# Redesigning a nanobody against a DUF83 domain-containing protein

Target, a DUF83 domain-containing protein from Methanosarcinales: MSIADLKLHANVSELLLYLKCPRQVYYTYREQTLMPNISSGYIEHMMLKELAMGYADVVKKAKPTKESILEELSAEFKRVKDELDFIYSTELKNVQFNVIETAQKNVFDLLDDIATNISDAIIKSNKDEVIQSIVHHRTEPVLHSERLKLTGIPSAIVQYNEKMVPLTIRTGKCPEKGVWGNDRLHIAALSMLVEENVGETVEFGFVEYAKEGKIRKVKVRPEDRRQVLKIRDRVDKIKDGYLPERKEGKICEHCNFTQFCTTKSTLASKFF

Starting nanobody, numbered sequentially along the chain shown: EVQLVESGGGLVQAGGSLRLSCVASGIISGFRPMAWYRQPPGNERDWVATIIGGSTLYADSVKGRFTVSRDNAKNTLYLQMNSLEPEDTATYYCWDRKNKIWGQGTLVTVSS

The two are predicted to dock like this:
């Protein structure tokens, strides 16, 4: 697959950005990549992703008690902490140690709740059920479909009851029930890509809320699939030059593109 | 309801050692997250160490010099402080993260 093909196809992250703000898709595609601000929250995100990649091993090694799970999770935390500088050497190169220390403390403070929730999941089902939903068959595979005009990278493909399904790791708060709307769309788009790559229907996927150690199964519905295709088409138009309507809101107060997002004066771009 | 009372602070010369205690009223599980913080004069509280189950995490400034432990039978959290430096001068607090309860604090003064 050529570099030009990658730029012609919408990627799943652009679909999610569109749900946040269509104008940000327009400006992000046309601006050079900005380095992220390296905050303790960003480091927490990196640590939680790495920690969640170890949750299957924690469940495999531990007895089905909170105490044993916490012990194994603490060992996994130590591994993540010790390895983070090697994995993310570029991102952490100029970060002050007190920022890193704050992130380490904040993630360590979550381990007790994570262990409780993993233990509860095992009790409500069993170890094998929990393991199947999160053990990586393939980690971060690049999925591409010419038919769908989509590209995307799930956190993993897992094998659940002989079926290949997508898993995405989220590091934010888990909702009381189900999944957030953007996470539902994320799984739907990734499921459609997995179908194209494995040749079988994908009826569901998993969202793993790493911060809480909770795993949510998400059924992929026809309306979710229609929404993926609709948003893909809108993203394609934006990449081709269409300037979407400005959606004013509180997110505009902190948007990096405010100097370019001039609502009424930008109507002139429609003539070119 | 849990109440936390720190003790063992005092004046010590640089290079010396102290052991702080935090006694809890009520029942504390050995798996409850507990922490030590310190507040230098005129400054904000700084995190020192956390213990969760049998696992510990330390601020870099105290790593290798301080050891947190607990005795569940006595409902007591300990902070063993070795190789004390003037920069360690602070009021030391224990913190129960689950109940969000601070102790009253115990003053440690390290002289040069």
């Amino acid at each position: 697959m050529s570099i030009a093909d990658l730029k012609l196809h919408a990627n799943v992250s652009e679909l999610l950005l569109y749900l946040k703000c269509p104008r940000q898709v327009y400006y992000t595609y046309r601006e050079q990549t900005l380095m992220p601000n390296i905050s303790s929250g960003y480091i927490e995100h990196m640590m939680l992703k790495e920690l969640a990649m170890g949750y299957a091993d924690v469940v495999k090694k531990a007895k089905p008690t909170k105490e044993s799970i916490l012990e194994e999770l603490s060992a996994e935390f130590k591994r993540v902490k010790d390895e983070l500088d090697f994995i993310y050497s570029t991102e952490l190169k100029n970060v002050q140690f007190n920022v890193i220390e704050t992130a380490q403390k904040n993630v360590f403070d979550l381990l007790d709740d994570i262990a409780t929730n993993i233990s509860d999941a095992i009790i409500k089902s069993n170890k094998d059920e929990v393991i199947q939903s999160i053990v990586h068959h393939r980690t971060e595979p690049v999925l591409h479909s010419e038919r769908l005009k989509l590209t995307g990278i799930p956190s993993a493909i897992v094998q659940y009851n002989e079926k290949m399904v997508p898993l995405t790791i989220r590091t934010g708060k888990c909702p009381e029930k189900g999944v957030w709307g953007n996470d539902r769309l994320h799984i739907a788009a990734l499921s459609m890509l997995v179908e194209e790559n494995v040749g079988e229907t994908v009826e569901f996927g998993f969202v793993e809320y790493a911060k809480e150690g909770k795993i949510r199964k998400v059924k992929v519905r026809p309306e979710d699939r229609r929404q993926v295709l609709k948003i893909r088409d809108r993203v394609d138009k934006i990449k081709d030059g269409y300037l979407p309507e400005r959606k004013e809101g509180k997110i505009c107060e902190h948007c990096n593109f405010t100097q370019f997002c001039t609502t009424k004066s930008t109507l002139a771009s429609k003539f070119f | 309801e849990v109440q936390l009372v720190e003790s063992g602070g005092g004046l010590v010369q640089a290079g010396g050692s102290l052991r702080l205690s935090c006694v809890a009223s009520g029942i504390i599980s050995g798996f409850r997250p507990m922490a030590w913080y310190r507040q230098p004069p005129g400054n904000e509280r700084d995190w020192v160490a956390t213990i969760i189950g049998g696992s510990t995490l330390y601020a870099d400034s105290v790593k290798g010099r301080f050891t947190v432990s607990r005795d569940n039978a006595k409902n007591t959290l300990y902070l063993q402080m070795n190789s004390l430096e003037p920069e360690d001068t602070a009021t030391y607090y224990c913190w129960d993260r689950k109940n969000k309860i601070w102790g009253q604090g115990t003053l440690v003064t390290v002289s040069s």

Every verdict on binding here rests on a computed estimate of the interface, and the structures are modelled too; nothing has been measured.

## 1. Lysine in place of Ala59

Problem: Ala59 sits in CDR2, the nanobody's second binding loop, and only grazes the target's Glu101. What does a long, positively charged side chain do here?

Solution: The mutant is predicted to bind better and becomes the parent sequence. Lys59 packs against the target's Glu101 and forms a salt bridge with it, and this pairing of opposite charges probably accounts for the gain.

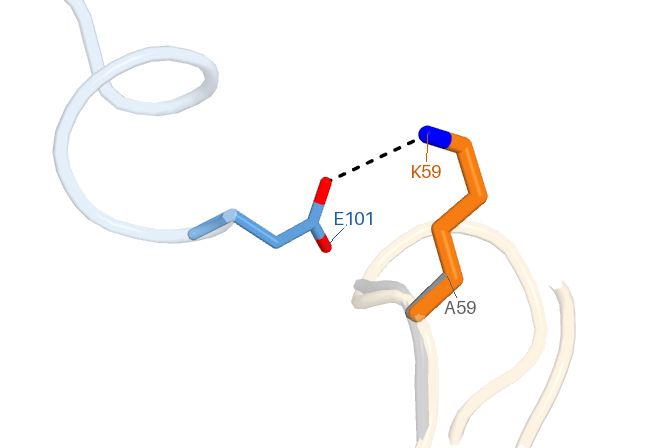
Lysine in place of Ala59 (old side chain gray, new one orange), with the target's Glu101 in blue. These views use one predicted model apiece and draw its polar contacts as dashes; the discussion ignores those that don't recur across predictions.

## 2. Serine in place of Gly53, phenylalanine in place of Ser55, isoleucine in place of Leu57

Problem: All three residues are in CDR2. Gly53 lightly touches the target's Leu70; Ser55 hydrogen-bonds to Ser74 and packs on Phe108; Leu57 reaches Phe77, Lys81, Gln104, Lys105 and Phe108. Can the loop be repacked in one go?

Solution: Computed binding goes down sharply, so the parent sequence stands. Ser53 packs on the target's Leu70, and Phe55 on Ser74, Ala75 and Phe108, but Ile57 keeps only Lys105 and Phe108. The lost contacts at position 57 may contribute, though the three replacements can't be separated.

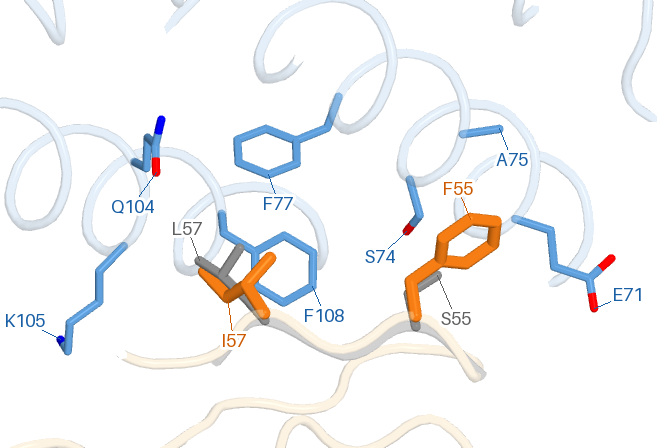
Isoleucine in place of Leu57 and phenylalanine in place of Ser55, near the target's Phe77, Gln104 and Phe108.

## 3. Alanine in place of Ile52, alanine in place of Lys59, asparagine in place of Arg97

Problem: In CDR2, Ile52 packs on the target's Leu70 and Phe108, while Lys59 holds its salt bridge to Glu101. In CDR3, the third binding loop, Arg97 packs on Asp109 and hydrogen-bonds to its backbone. How much does the interface rely on these larger side chains?

Solution: The mutant comes out far behind in the prediction, and the parent sequence is kept. The model doesn't settle on a trustworthy placement, so there are no new contacts to read. Trimming greasy and charged side chains together plausibly removes too much, but no single replacement can be blamed.

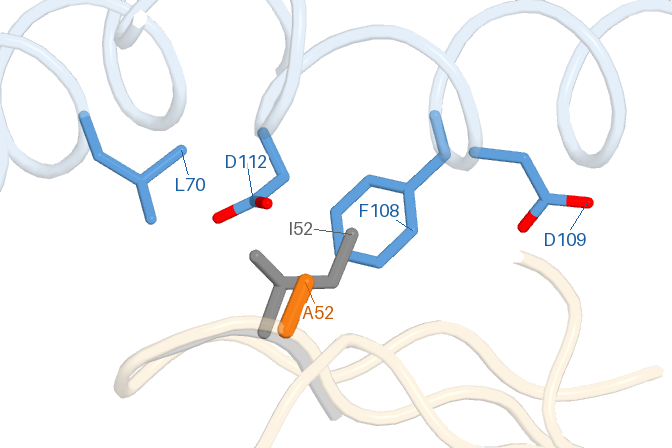
Alanine in place of Ile52, near the target's Leu70 and Phe108.

## 4. Alanine in place of Pro33, isoleucine in place of Gly53, lysine in place of Arg97

Problem: Pro33, in CDR1, packs on the target's Asp112. Gly53 grazes Leu70, and Arg97 packs on Asp109 while hydrogen-bonding to its backbone. Does this mix of smaller, greasier and charge-preserving replacements help?

Solution: It is predicted to bind worse, and none of it is carried forward. Ala33 has no lasting contact with the target, and Ile53 touches Leu70 as lightly as glycine did. Lys97 still packs on Asp109 and adds a salt bridge to Asp113. Elsewhere, Ile52 gains Leu111, while Ser55 loses its hydrogen bond to Ser74. The contacts don't show which change matters most.

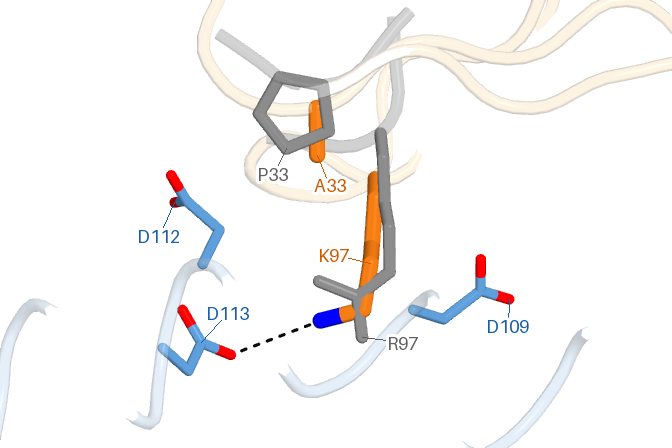
Lysine in place of Arg97 and alanine in place of Pro33, near the target's Asp109, Asp112 and Asp113.

## 5. Glycine in place of Thr50, methionine in place of Ser55, isoleucine in place of Arg97

Problem: Thr50, in CDR2, packs on the target's Phe108. Ser55 packs there too and hydrogen-bonds to Ser74, and Arg97 engages Asp109 through packing and a backbone hydrogen bond. What happens when polar side chains give way to a glycine and two greasy residues?

Solution: Computed binding goes up, and all three replacements join Lys59 in the parent sequence. Met55 packs on the target's Ser74, Phe77 and Phe108, Ile97 stays against Asp109, and Gly50 only brushes Phe108. Trp47 loses Glu101 and Leu57 loses Phe77. Methionine's greasy reach toward two phenylalanines may help, but the trio shares the credit.

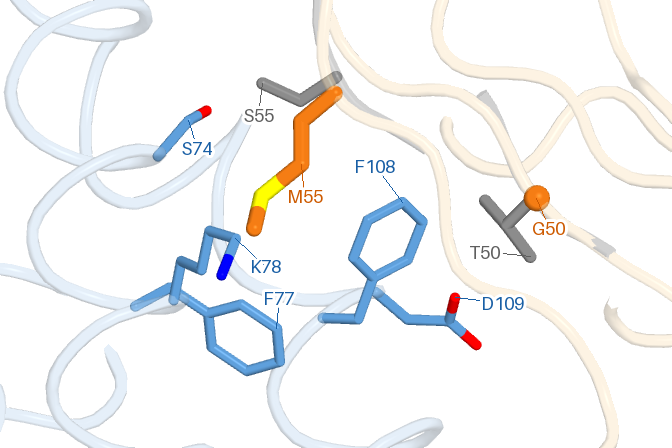
Methionine in place of Ser55 and glycine in place of Thr50, near the target's Ser74, Phe77 and Phe108.

## 6. Phenylalanine in place of Lys59

Problem: Lys59 now makes a salt bridge to the target's Glu101. Can an aromatic ring stand in for the charge?

Solution: The prediction barely moves, so the parent sequence keeps its lysine. Phe59 packs on the target's Glu101 and Lys105, and framework residue Trp47 gains contact with Phe108. The added packing may offset the lost charge pair.

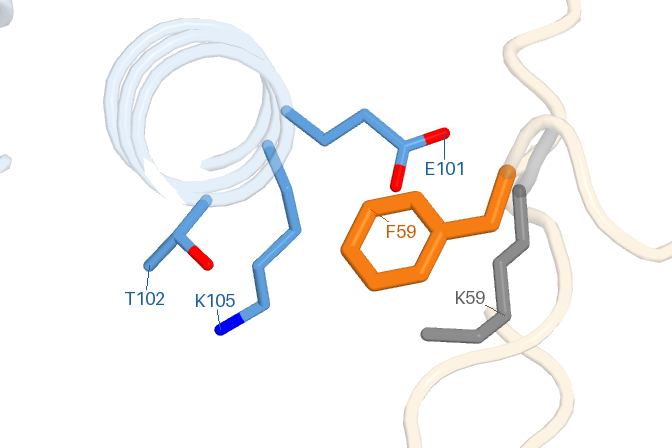
Phenylalanine in place of Lys59, near the target's Glu101 and Lys105.

## 7. Tyrosine in place of Gly30, phenylalanine in place of Ile52, glutamine in place of Met55

Problem: Gly30, in CDR1, has no steady contact. In CDR2, Ile52 packs on the target's Leu70 and Phe108, and Met55 on Ser74, Phe77 and Phe108. Does the site accept two aromatic rings and a polar side chain?

Solution: The mutant is predicted to bind much worse, and the parent sequence is unchanged. Its modelled placement is too uncertain to interpret, so the contacts can't say which replacement does the harm.

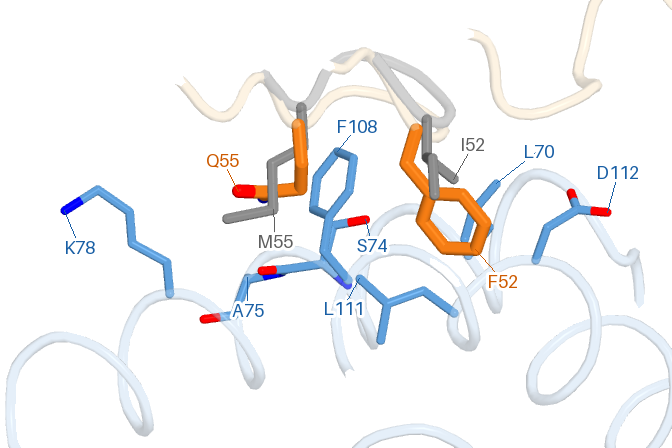
Phenylalanine in place of Ile52 and glutamine in place of Met55, laid onto the parent's pose near the target's Leu70, Ser74 and Phe108.

## 8. Glutamine in place of Met55

Problem: This tests one of those replacements alone. Met55 packs on the target's Ser74, Phe77 and Phe108. Does a polar side chain of similar length serve as well?

Solution: No: computed binding falls steeply, and methionine stays. Gln55 packs on the target's Ser74, Ala75 and Lys78, losing both phenylalanines. Gly53 gains a backbone hydrogen bond to Ser74 and Leu57 regains Phe77, evidently without compensating. A polar side chain is probably a poor match for this greasy patch.

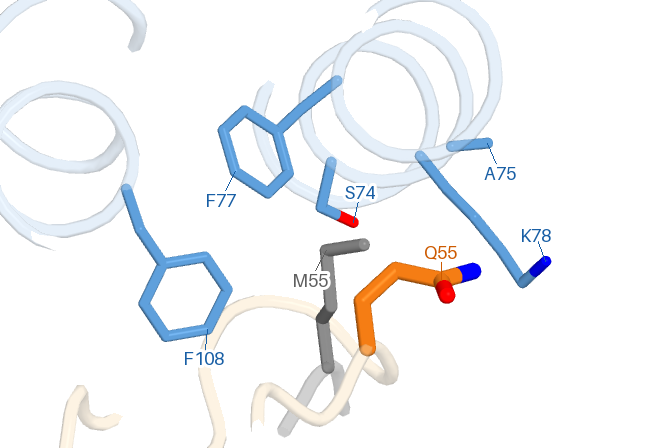
Glutamine in place of Met55, near the target's Ser74, Phe77, Lys78 and Phe108.

## 9. Leucine in place of Gly53, glutamine in place of Leu57, proline in place of Lys59

Problem: Gly53 grazes the target's Leu70, Leu57 packs on Lys81 and Phe108, and Lys59 pairs with Glu101. Can CDR2 take this exchange of greasy, polar and charged positions?

Solution: The mutant lands far behind the parent sequence, which remains in place. No reliable pose emerges. Losing the charge at 59 and the greasy side chain at 57 may both hurt, but the prediction doesn't separate them.

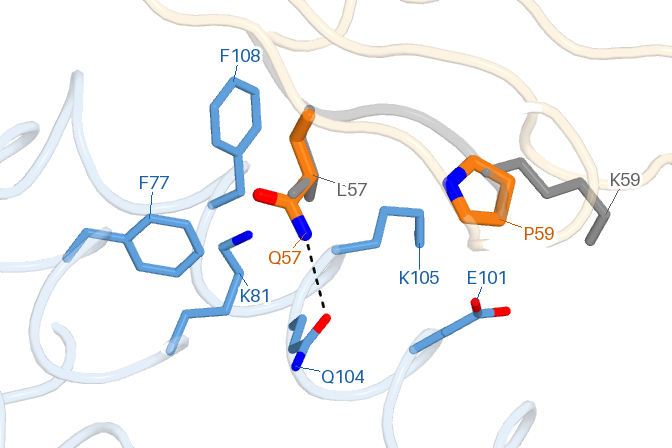
Glutamine in place of Leu57 and proline in place of Lys59, near the target's Lys81, Glu101 and Phe108.

## 10. Proline in place of Gly50, methionine in place of Leu57, histidine in place of Ile97

Problem: Gly50 brushes the target's Phe108, Leu57 packs on Lys81 and Phe108, and Ile97 packs on Asp109. Do these three positions have alternatives?

Solution: The mutant is predicted to bind about as well as the parent sequence, which is retained. Pro50 packs on the target's Phe108, Met57 on Gln104, Lys105 and Phe108, and Trp47 regains Glu101, while His97 scarcely meets Asp109. Gains and losses may cancel out.

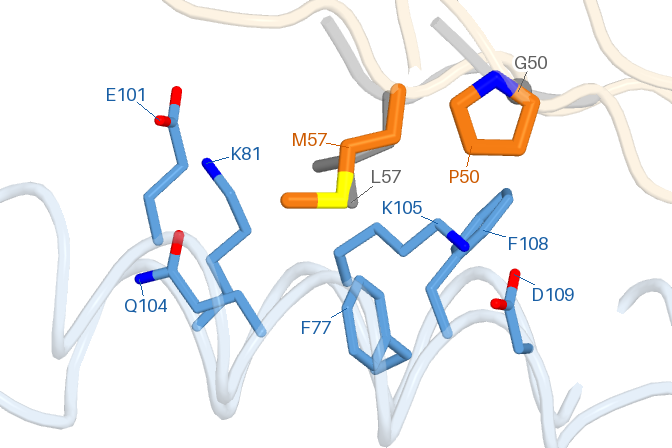
Methionine in place of Leu57 and proline in place of Gly50, near the target's Gln104, Lys105 and Phe108.

## 11. Leucine in place of Gly50

Problem: Gly50 makes only slight contact with the target's Phe108. Is there value in filling that space with a greasy side chain?

Solution: Computed binding drops heavily, and glycine stays. Yet Leu50 packs on the target's Lys105 and Phe108, and Trp47 regains Glu101. The contacts look richer, so they don't explain the result.

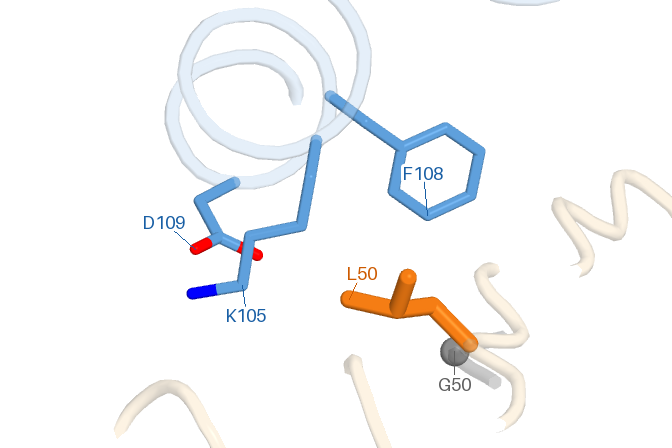
Leucine in place of Gly50, near the target's Lys105 and Phe108.

## 12. Methionine in place of Thr56

Problem: Thr56, in CDR2, just touches the target's Phe108. Does a longer, greasier side chain find more to hold?

Solution: The prediction is essentially level, and threonine is retained. Met56 touches Phe108 just as lightly, which fits the lack of change.

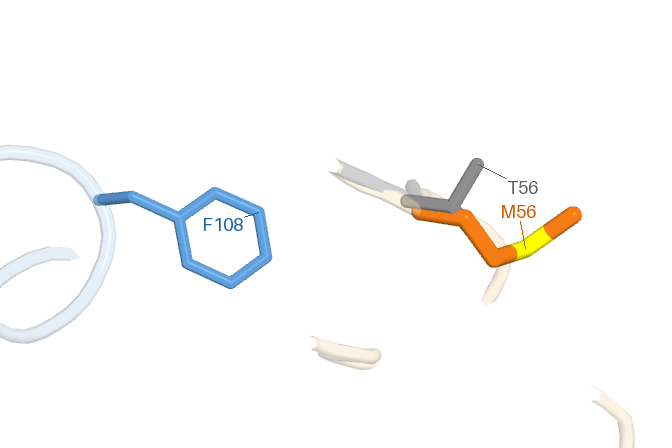
Methionine in place of Thr56, near the target's Phe108.

## 13. Asparagine in place of Leu57

Problem: Leu57 packs on the target's Lys81 and Phe108. Can a hydrogen bond replace greasy contact?

Solution: The mutant is predicted to bind far worse, so leucine stays. Asn57 does hydrogen-bond to the target's Lys81 and still packs on Phe108. Its smaller, polar side chain is probably less at home beside the phenylalanine.

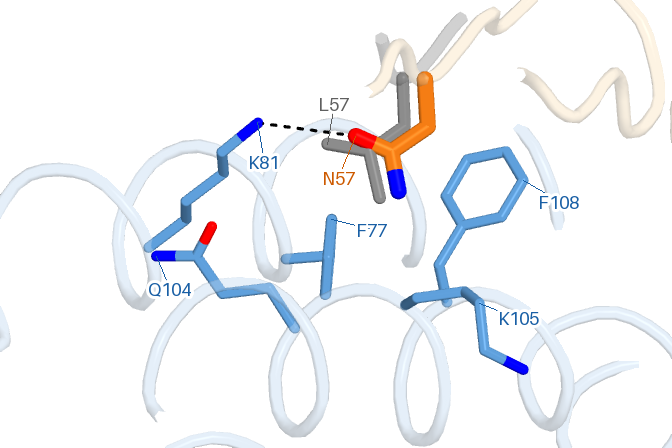
Asparagine in place of Leu57, near the target's Lys81 and Phe108.

## 14. Alanine in place of Pro33

Problem: Pro33 packs on the target's Asp112 from CDR1. Is its bulk needed?

Solution: The mutant comes out behind in the prediction, and proline is kept. Ala33 hardly meets Asp112, and the smaller side chain's lost contact likely matters. Lys63 also moves out of range of the target's Lys81, easing a clash of like charges, but that doesn't rescue the mutant.

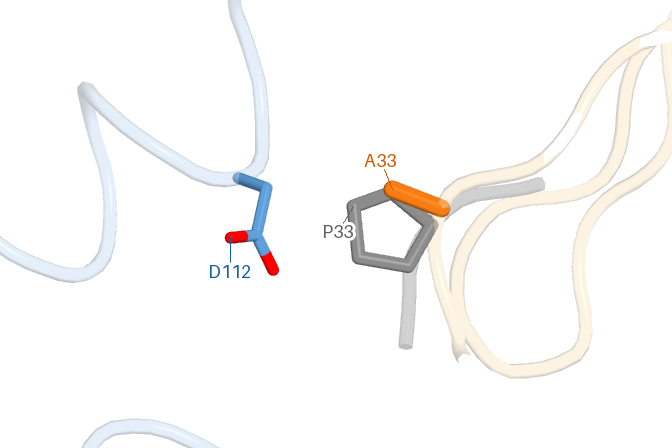
Alanine in place of Pro33, near the target's Asp112.

## The final design

The best design carries Gly50, Met55, Lys59 and Ile97, and is predicted to bind far better than the start: EVQLVESGGGLVQAGGSLRLSCVASGIISGFRPMAWYRQPPGNERDWVAGIIGGMTLYKDSVKGRFTVSRDNAKNTLYLQMNSLEPEDTATYYCWDIKNKIWGQGTLVTVSS

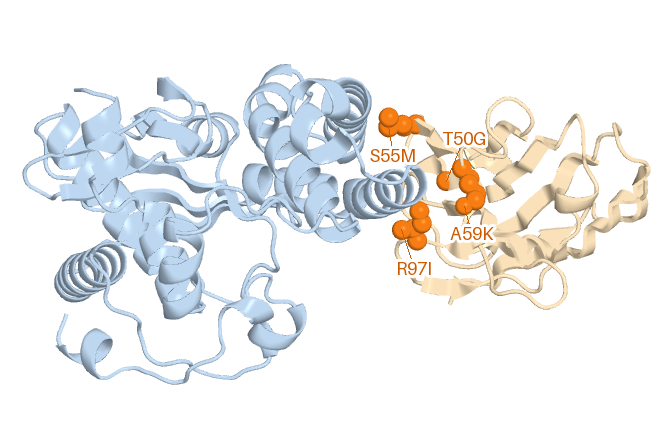
The whole modelled complex, target pale blue and nanobody pale orange, with the side chains that differ from the start as orange spheres.

## What this target wants from a binder

The predictions favor a greasy CDR2 facing the target's Leu70, Phe77 and Phe108, with charge at the edge. Position 55 wants methionine rather than glutamine, and position 57 wants leucine; asparagine fails there alone, while methionine is tolerated within a group. Ile52 looks worth keeping, though alanine and phenylalanine were tried there only alongside other changes.

At position 59, lysine suits the target's Glu101 and beats alanine, with phenylalanine a near equal. Pro33 earns its place beside Asp112. Position 50 should avoid leucine: glycine works, and proline is tolerated in combination. Position 97 is less certain, since every replacement there came with others; isoleucine belongs to the best design. Position 56 seems indifferent to the one change tried.

Above all, the predictions warn against putting polar side chains where the phenylalanines sit, and against judging a replacement by its contacts alone.